Scientist: The target is the flagellar protein FliT from Aeromonas: MATLALASLQQALTENYEQIESLLASKSYDIALVSMDYRQSLIERLLLLVENDPTLKQDAILLATVLSRQEESMKKVASDHHQVIFKKLSSIGLASKAKQIYSVNSKEF

The starting nanobody, numbered sequentially along its chain, is: QVQLQESGGGLVQPGGSLRLSCAASGSTSPPKLMGWYRQPPGKQREWVATITSDGSTAYADSVKGRFAISRDNAKNTVYLQMNDLKPEDTAVYYCNAIYNREKSWGQGTQVTVSS

Modelled complex:
């Protein structure tokens, strides 16, 4: 059962991704790093939300797939040009970790 | 904890100008980022402009050259000067602020560009 809290996080993550992509495209790296700190907090809230309500697991797995694609796109823009951005994106890879966890669990369930 | 108050929205003719303001209060730390998003009718909210506490700015492509974001750190206030307004700029404009990995939003102010 999806809740309004999950839908709000999904919208916030989408808006965050669009902002970060625009910032990276314009080479506004210092601004992008602040926005990535915010993204990390959103991902931490997502993991906590699902830990507290396992009925959200299937919806969270779908969201984690979207987040993984977003992270790959941001890494592509950043990778050969700015190591600080690349390291930050790798450190907030909770979306990839969440996808891995939920993919394994959904098969075992 | 932080409260954001927007003002300056309204009805304007195409080609006109508006200046939006947003004051942040209720925090002892200045926000690292302040900025604007907008939600056009029937569409998802989209990023418009962002400014850091040290004055670095960034803009969405659709508004570059027409909009200017500025900030008064003494007042913890961000401004959006909107020039050469077009009907597609019609939206609810939301102020936001980021500090300590948290984002706060204002209530929104309506901007309508119509002849």
């Amino acid at each position: 059962m999806a809740t309004l809290a999950l839908a709000s996080l999904q919208q916030a993550l989408t808006e965050n991704y669009e902002q970060i992509e625009s910032l990276l495209a314009s080479k506004s790296y210092d601004i992008a790093l602040v926005s990535m700190d915010y993204r990390q907090s959103l991902i931490e809230r997502l993991l906590l939300l699902v830990e507290n309500d396992p009925t959200l697991k299937q919806d969270a797995i779908l969201l984690a797939t979207v987040l993984s694609r977003q992270e790959e796109s941001m890494k592509k823009v950043a990778s050969d040009h700015h190591q600080v951005i690349f390291k930050k994106l790798s450190s907030i890879g909770l979306a990839s970790k969440a996808k891995q966890i939920y993919s394994v669990n959904s098969k075992e369930f | 904890q932080v409260q954001l108050q927007e003002s300056g929205g309204g009805l304007v003719q195409p080609g006109g100008s508006l200046r939006l303001s947003c004051a942040a209060s209720g925090s002892t730390s200045p926000p690292k980022l302040m900025g604007w998003y907008r939600q056009p009718p029937g569409k998802q909210r989209e990023w418009v402009a962002t400014i850091t506490s040290d004055g670095s700015t960034a803009y969405a492509d659709s508004v570059k050259g027409r909009f200017a974001i500025s900030r008064d750190n003494a007042k913890n206030t961000v401004y959006l000067q909107m020039n050469d307004l077009k009907p597609e700029d019609t939206a609810v404009y939301y102020c936001n602020a980021i500090y300590n990995r948290e984002k706060s939003w204002g209530q929104g102010t309506q901007v309508t560009v119509s002849s």

Colleague: All structures and binding outcomes here are computed predictions, not measurements.

Scientist: Is the nanobody variant T52W+S56V a stronger or weaker binder than its parent, the starting design?

Colleague: Much weaker, by prediction. In the parent's CDR2, T52 rests against target I31, while S56 grazes target D30 and I31. The variant has no reliable placement. Tryptophan may be too bulky here, but either change could be responsible.

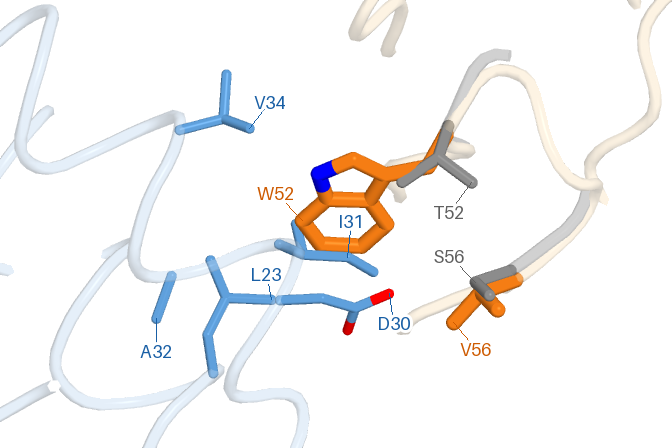
T52W+S56V overlaid on the parent's pose, with old side chains gray, new ones orange and target residues, including D30, I31 and V34, blue. These views use one predicted model apiece and draw its polar contacts as dashes; a bond that most other predictions lack is treated as absent in the text.

Scientist: If we introduce A58T, should we expect an improvement?

Colleague: No, expect a steep decline. A58 in CDR2 lightly touches target L23, S28 and I31, and with threonine the binding mode becomes uncertain. A larger, branched side chain may not fit there.

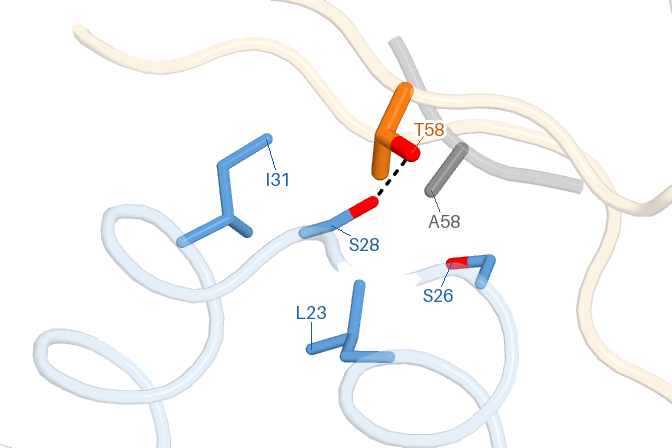
A58T beside target L23, S26, S28 and I31.

Scientist: What is your verdict on L33R+K103H?

Colleague: Very unfavourable for predicted binding. L33 in CDR1 lies against target I31 and V34, and K103 in CDR3 against target Y38. No convincing complex emerges. Placing a charge on a hydrophobic patch is a plausible cost, though histidine may contribute.

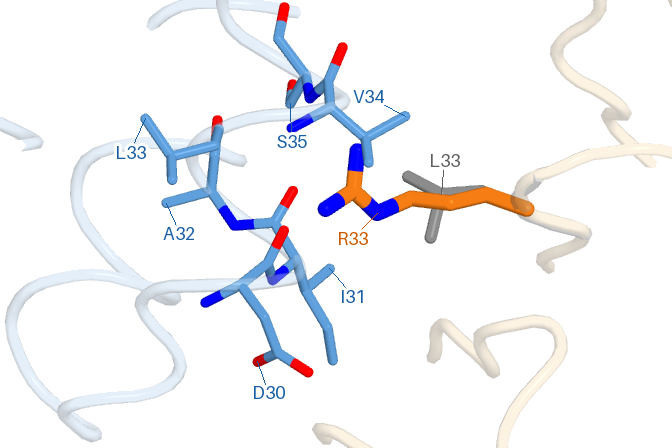
L33R overlaid on the parent's pose near target I31, V34 and S35.

Scientist: Does S56G bind more strongly or more weakly than the parent?

Colleague: More weakly in the prediction, with no dependable pose. Serine's marginal contact with target D30 and I31 hardly explains this; glycine might make CDR2 too flexible.

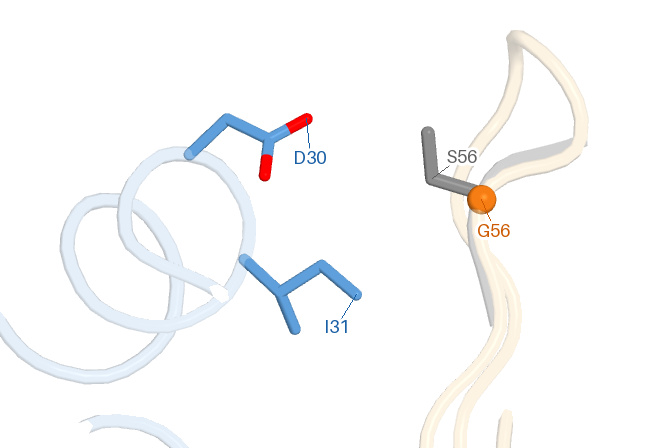
S56G overlaid on the parent's pose near target D30 and I31.

Scientist: Should we expect L33I+R101G to help?

Colleague: No, expect a large drop. R101 in CDR3 lies along target D37, Q40 and S41, with a backbone hydrogen bond to S41 and a salt bridge to target E44. Glycine removes that side chain, while isoleucine shifts the branching beside target I31 and V34. Either could explain why the variant cannot be placed reliably.

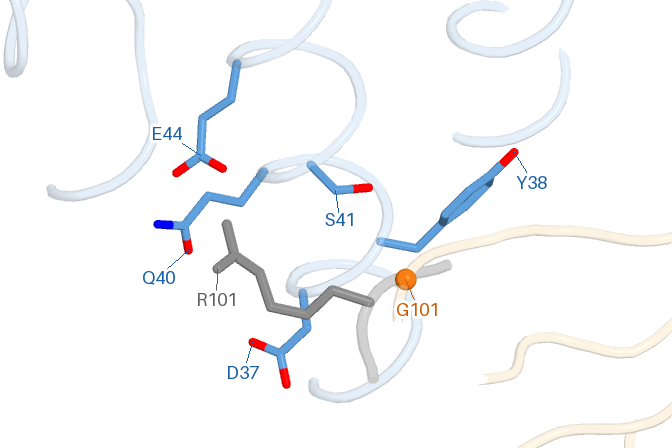
R101G beside target D37, Q40, S41 and E44.

Scientist: How would you judge I98M?

Colleague: Unfavourable; predicted binding falls sharply. I98 in CDR3 sits against target Y38, and methionine leaves the pose unresolved. Its flexible, unbranched chain may support the ring less well.

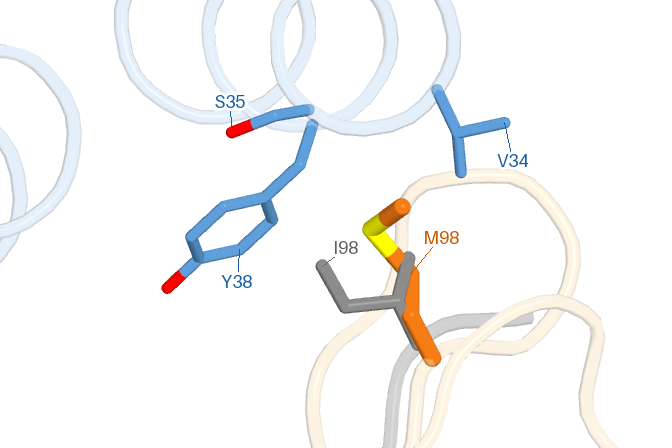
I98M overlaid on the parent's pose near target V34, S35 and Y38.

Scientist: Which describes L33M+I98L, stronger or weaker?

Colleague: Predicted to be far stronger, and it becomes the parent. M33 keeps target V34 but loses I31, L98 still meets target Y38, and binder E102 loses its salt bridge to target R45. Those contacts don't explain the gain. The hydrophobic shapes may fit better, but neither change can be credited alone.

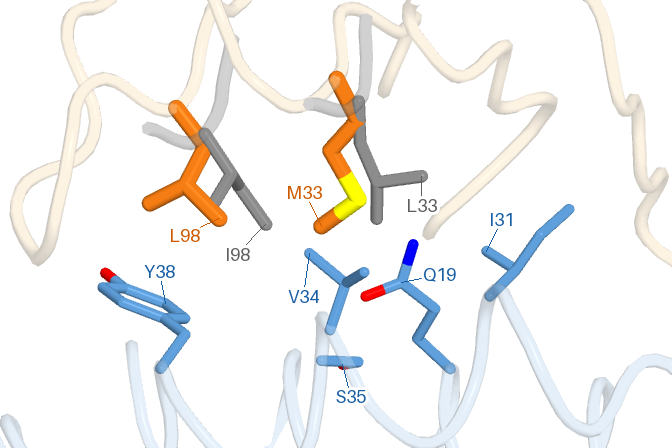
L33M+I98L beside target I31, V34, S35 and Y38.

Scientist: Would T52I improve this new parent?

Colleague: No, expect a severe decline. Threonine contacts target I31, and isoleucine gives no trustworthy pose. Extra hydrophobicity is apparently not enough; shape may matter too.

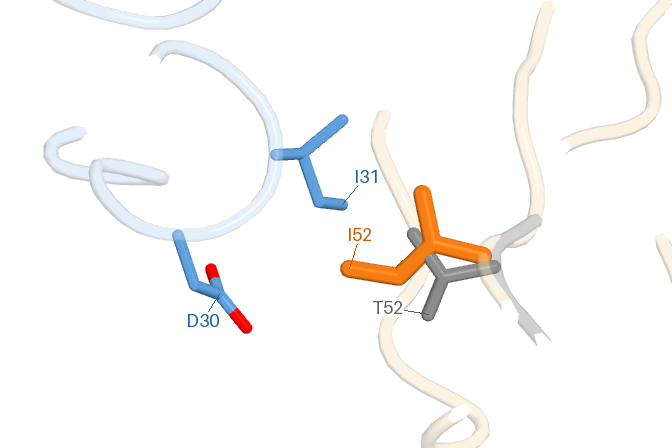
T52I overlaid on the parent's pose near target D30 and I31.

Scientist: What verdict does T57A get?

Colleague: Strongly unfavourable for computed binding, with the nanobody's placement uncertain. T57 in CDR2 only skims target S28 and I31, so its contacts don't account for so large a loss.

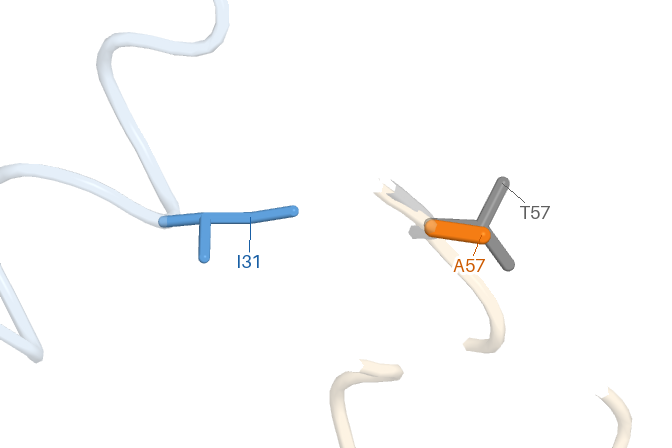
T57A overlaid on the parent's pose near target I31.

Scientist: Is K103Y stronger or weaker than the parent?

Colleague: Stronger, as modelled, and it is carried forward. Both lysine and tyrosine lie against target Y38. An aromatic ring probably offers that tyrosine a broader, more rigid partner than a flexible, charged chain does.

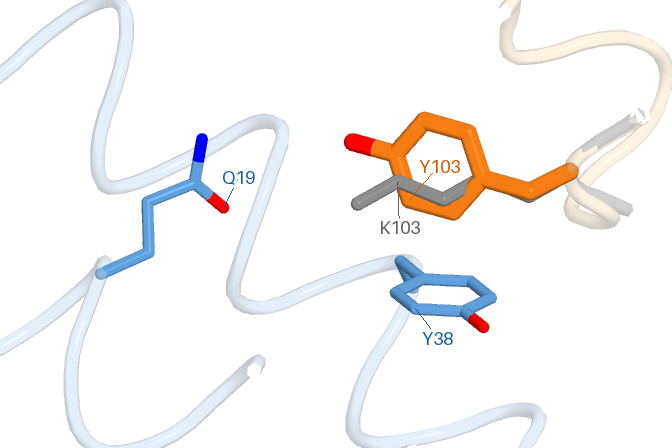
K103Y beside target Q19 and Y38.

Scientist: If we add R101K+Y103W, should binding improve?

Colleague: No, expect it to fall a long way, with no clear binding mode. The parent's R101 has backbone hydrogen bonds to target S41 and R45 and a salt bridge to E44, while binder Y103 meets target Y38. Charge and aromatic character survive, so lysine's shorter reach or tryptophan's bulk may be the problem.

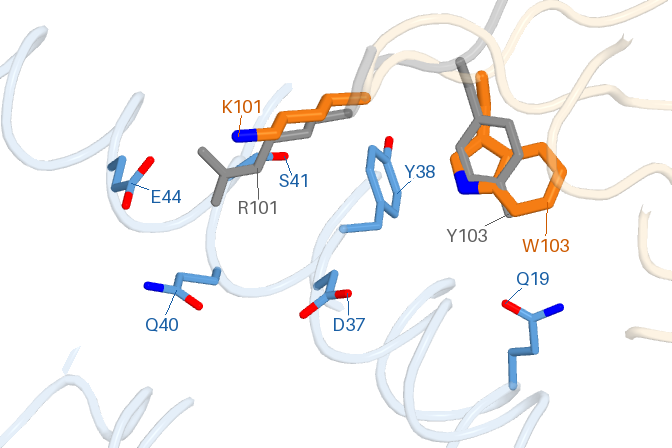
R101K+Y103W beside target D37, Y38, S41 and E44.

Scientist: How do you rate T57K+R101F?

Colleague: Unfavourable; predicted binding goes down. K57 brushes target I31 just as threonine does. F101 contacts target D37 and S41 and keeps the backbone hydrogen bond to S41, but the bond to target R45 and the salt bridge to E44 disappear. Losing the positive charge is a likely cause, though it isn't isolated.

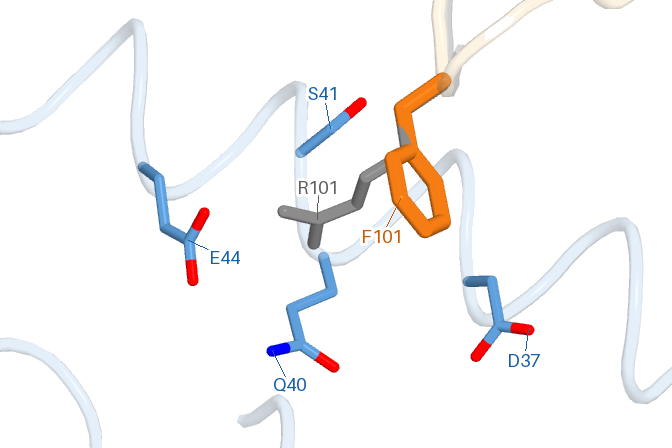
R101F beside target D37, Q40, S41 and E44.

Scientist: Does M33W+Y103L make a stronger binder or a weaker one?

Colleague: A far weaker one is predicted, without a credible pose. In the parent, M33 nestles against target V34 and S35, and Y103 against target Y38. Tryptophan may crowd the helix, and leucine gives up the aromatic pairing; their effects can't be separated.

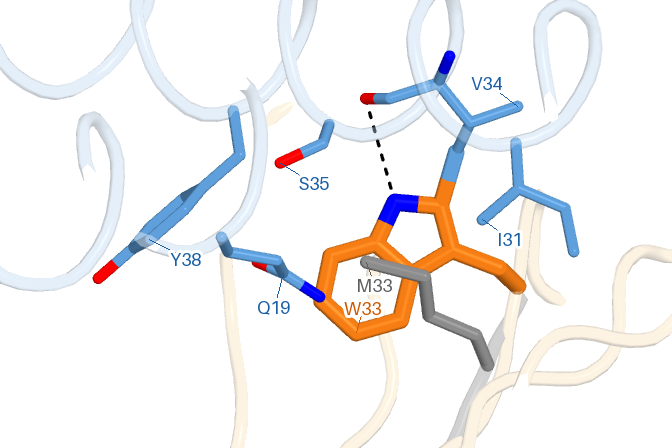
M33W beside target I31, V34, S35 and Y38.

Scientist: Should we expect a gain from L98V?

Colleague: No, expect a decline. Valine still reaches target Y38, but the interface shifts. Binder K32 gains a salt bridge to target D37, and binder M33 and Y37 pick up target Y38 and E15, respectively. Meanwhile, binder R101 loses its packing against target S41 and its backbone hydrogen bonds to S41 and R45. The shorter side chain may reseat CDR3 at a cost that outweighs the new contacts.

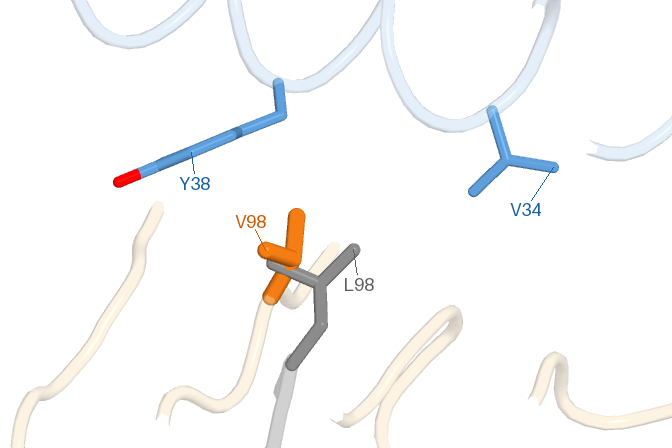
L98V beside target V34 and Y38.

Scientist: What is the verdict on T57A, now that the parent carries Y103?

Colleague: Neutral; predicted binding is about level, so T57 stays. Either residue only grazes target I31, and binder M33 loses contact with target S35. Y103 may help the interface tolerate a previously damaging change, but the contacts don't establish that.

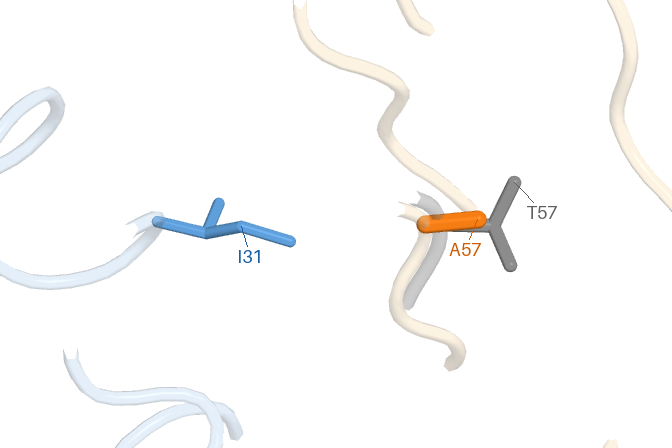
T57A beside target I31.

Scientist: Is T52L+D54S stronger or weaker than the parent?

Colleague: Stronger in the prediction, and both changes are kept. Where T52 meets only target I31, L52 spreads across D30, I31 and V34. Binder T50 gains contact with target I31 and binder S56 hydrogen-bonds to target D30, although binder M33 loses target S35.

Leucine branches farther from the backbone than isoleucine and is smaller than tryptophan, which may let it fit. Neither D54 nor S54 makes a steady contact, but D54 lies near target D30 in the starting design, so serine may ease repulsion. Neither change is tested alone.

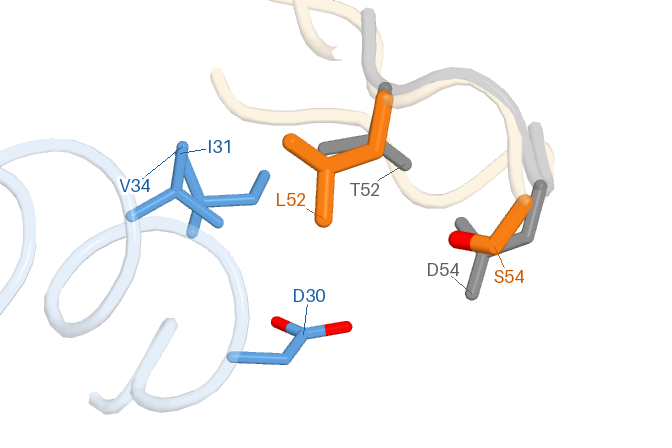
T52L+D54S beside target D30, I31 and V34.

Scientist: Which design is best overall?

Colleague: The one carrying L33M+T52L+D54S+I98L+K103Y, predicted to bind far better than the start, with a confidently modelled interface: QVQLQESGGGLVQPGGSLRLSCAASGSTSPPKMMGWYRQPPGKQREWVATILSSGSTAYADSVKGRFAISRDNAKNTVYLQMNDLKPEDTAVYYCNALYNREYSWGQGTQVTVSS

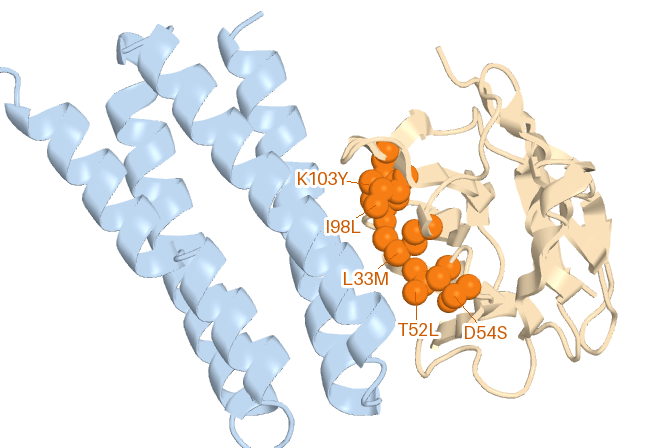
The final complex, with the target pale blue, the binder pale orange and side chains that differ from the start as orange spheres.

Scientist: So what does this target want from a binder?

Colleague: The predictions favour closely fitted hydrophobic side chains along the target helix bearing I31, V34 and Y38. Binder L52 and M33 cover the I31 and V34 patch, while L98 and aromatic Y103 meet target Y38. They also favour keeping arginine at binder position 101, which in the final complex forms salt bridges with target D37 and E44. Near target D30, the favoured design has neutral S54 and hydrogen-bonding S56.

Other contacts come from positions never varied. Binder W47 lies against target Q19, S22 and L23, and binder T50 hydrogen-bonds to target Q19. Salt bridges join binder R45 to target E15, and binder E102 to target R45.

On the binder, the predictions argue against isoleucine at 52, glycine at 56, threonine at 58, and methionine or valine at 98, while alanine at 57 is neutral at best. Tryptophan at 33, 52 or 103, arginine at 33 and replacements for R101 also fare poorly, though only tested alongside other changes. Shape appears to count as much as chemical class, since even similar hydrophobic residues give very different predictions.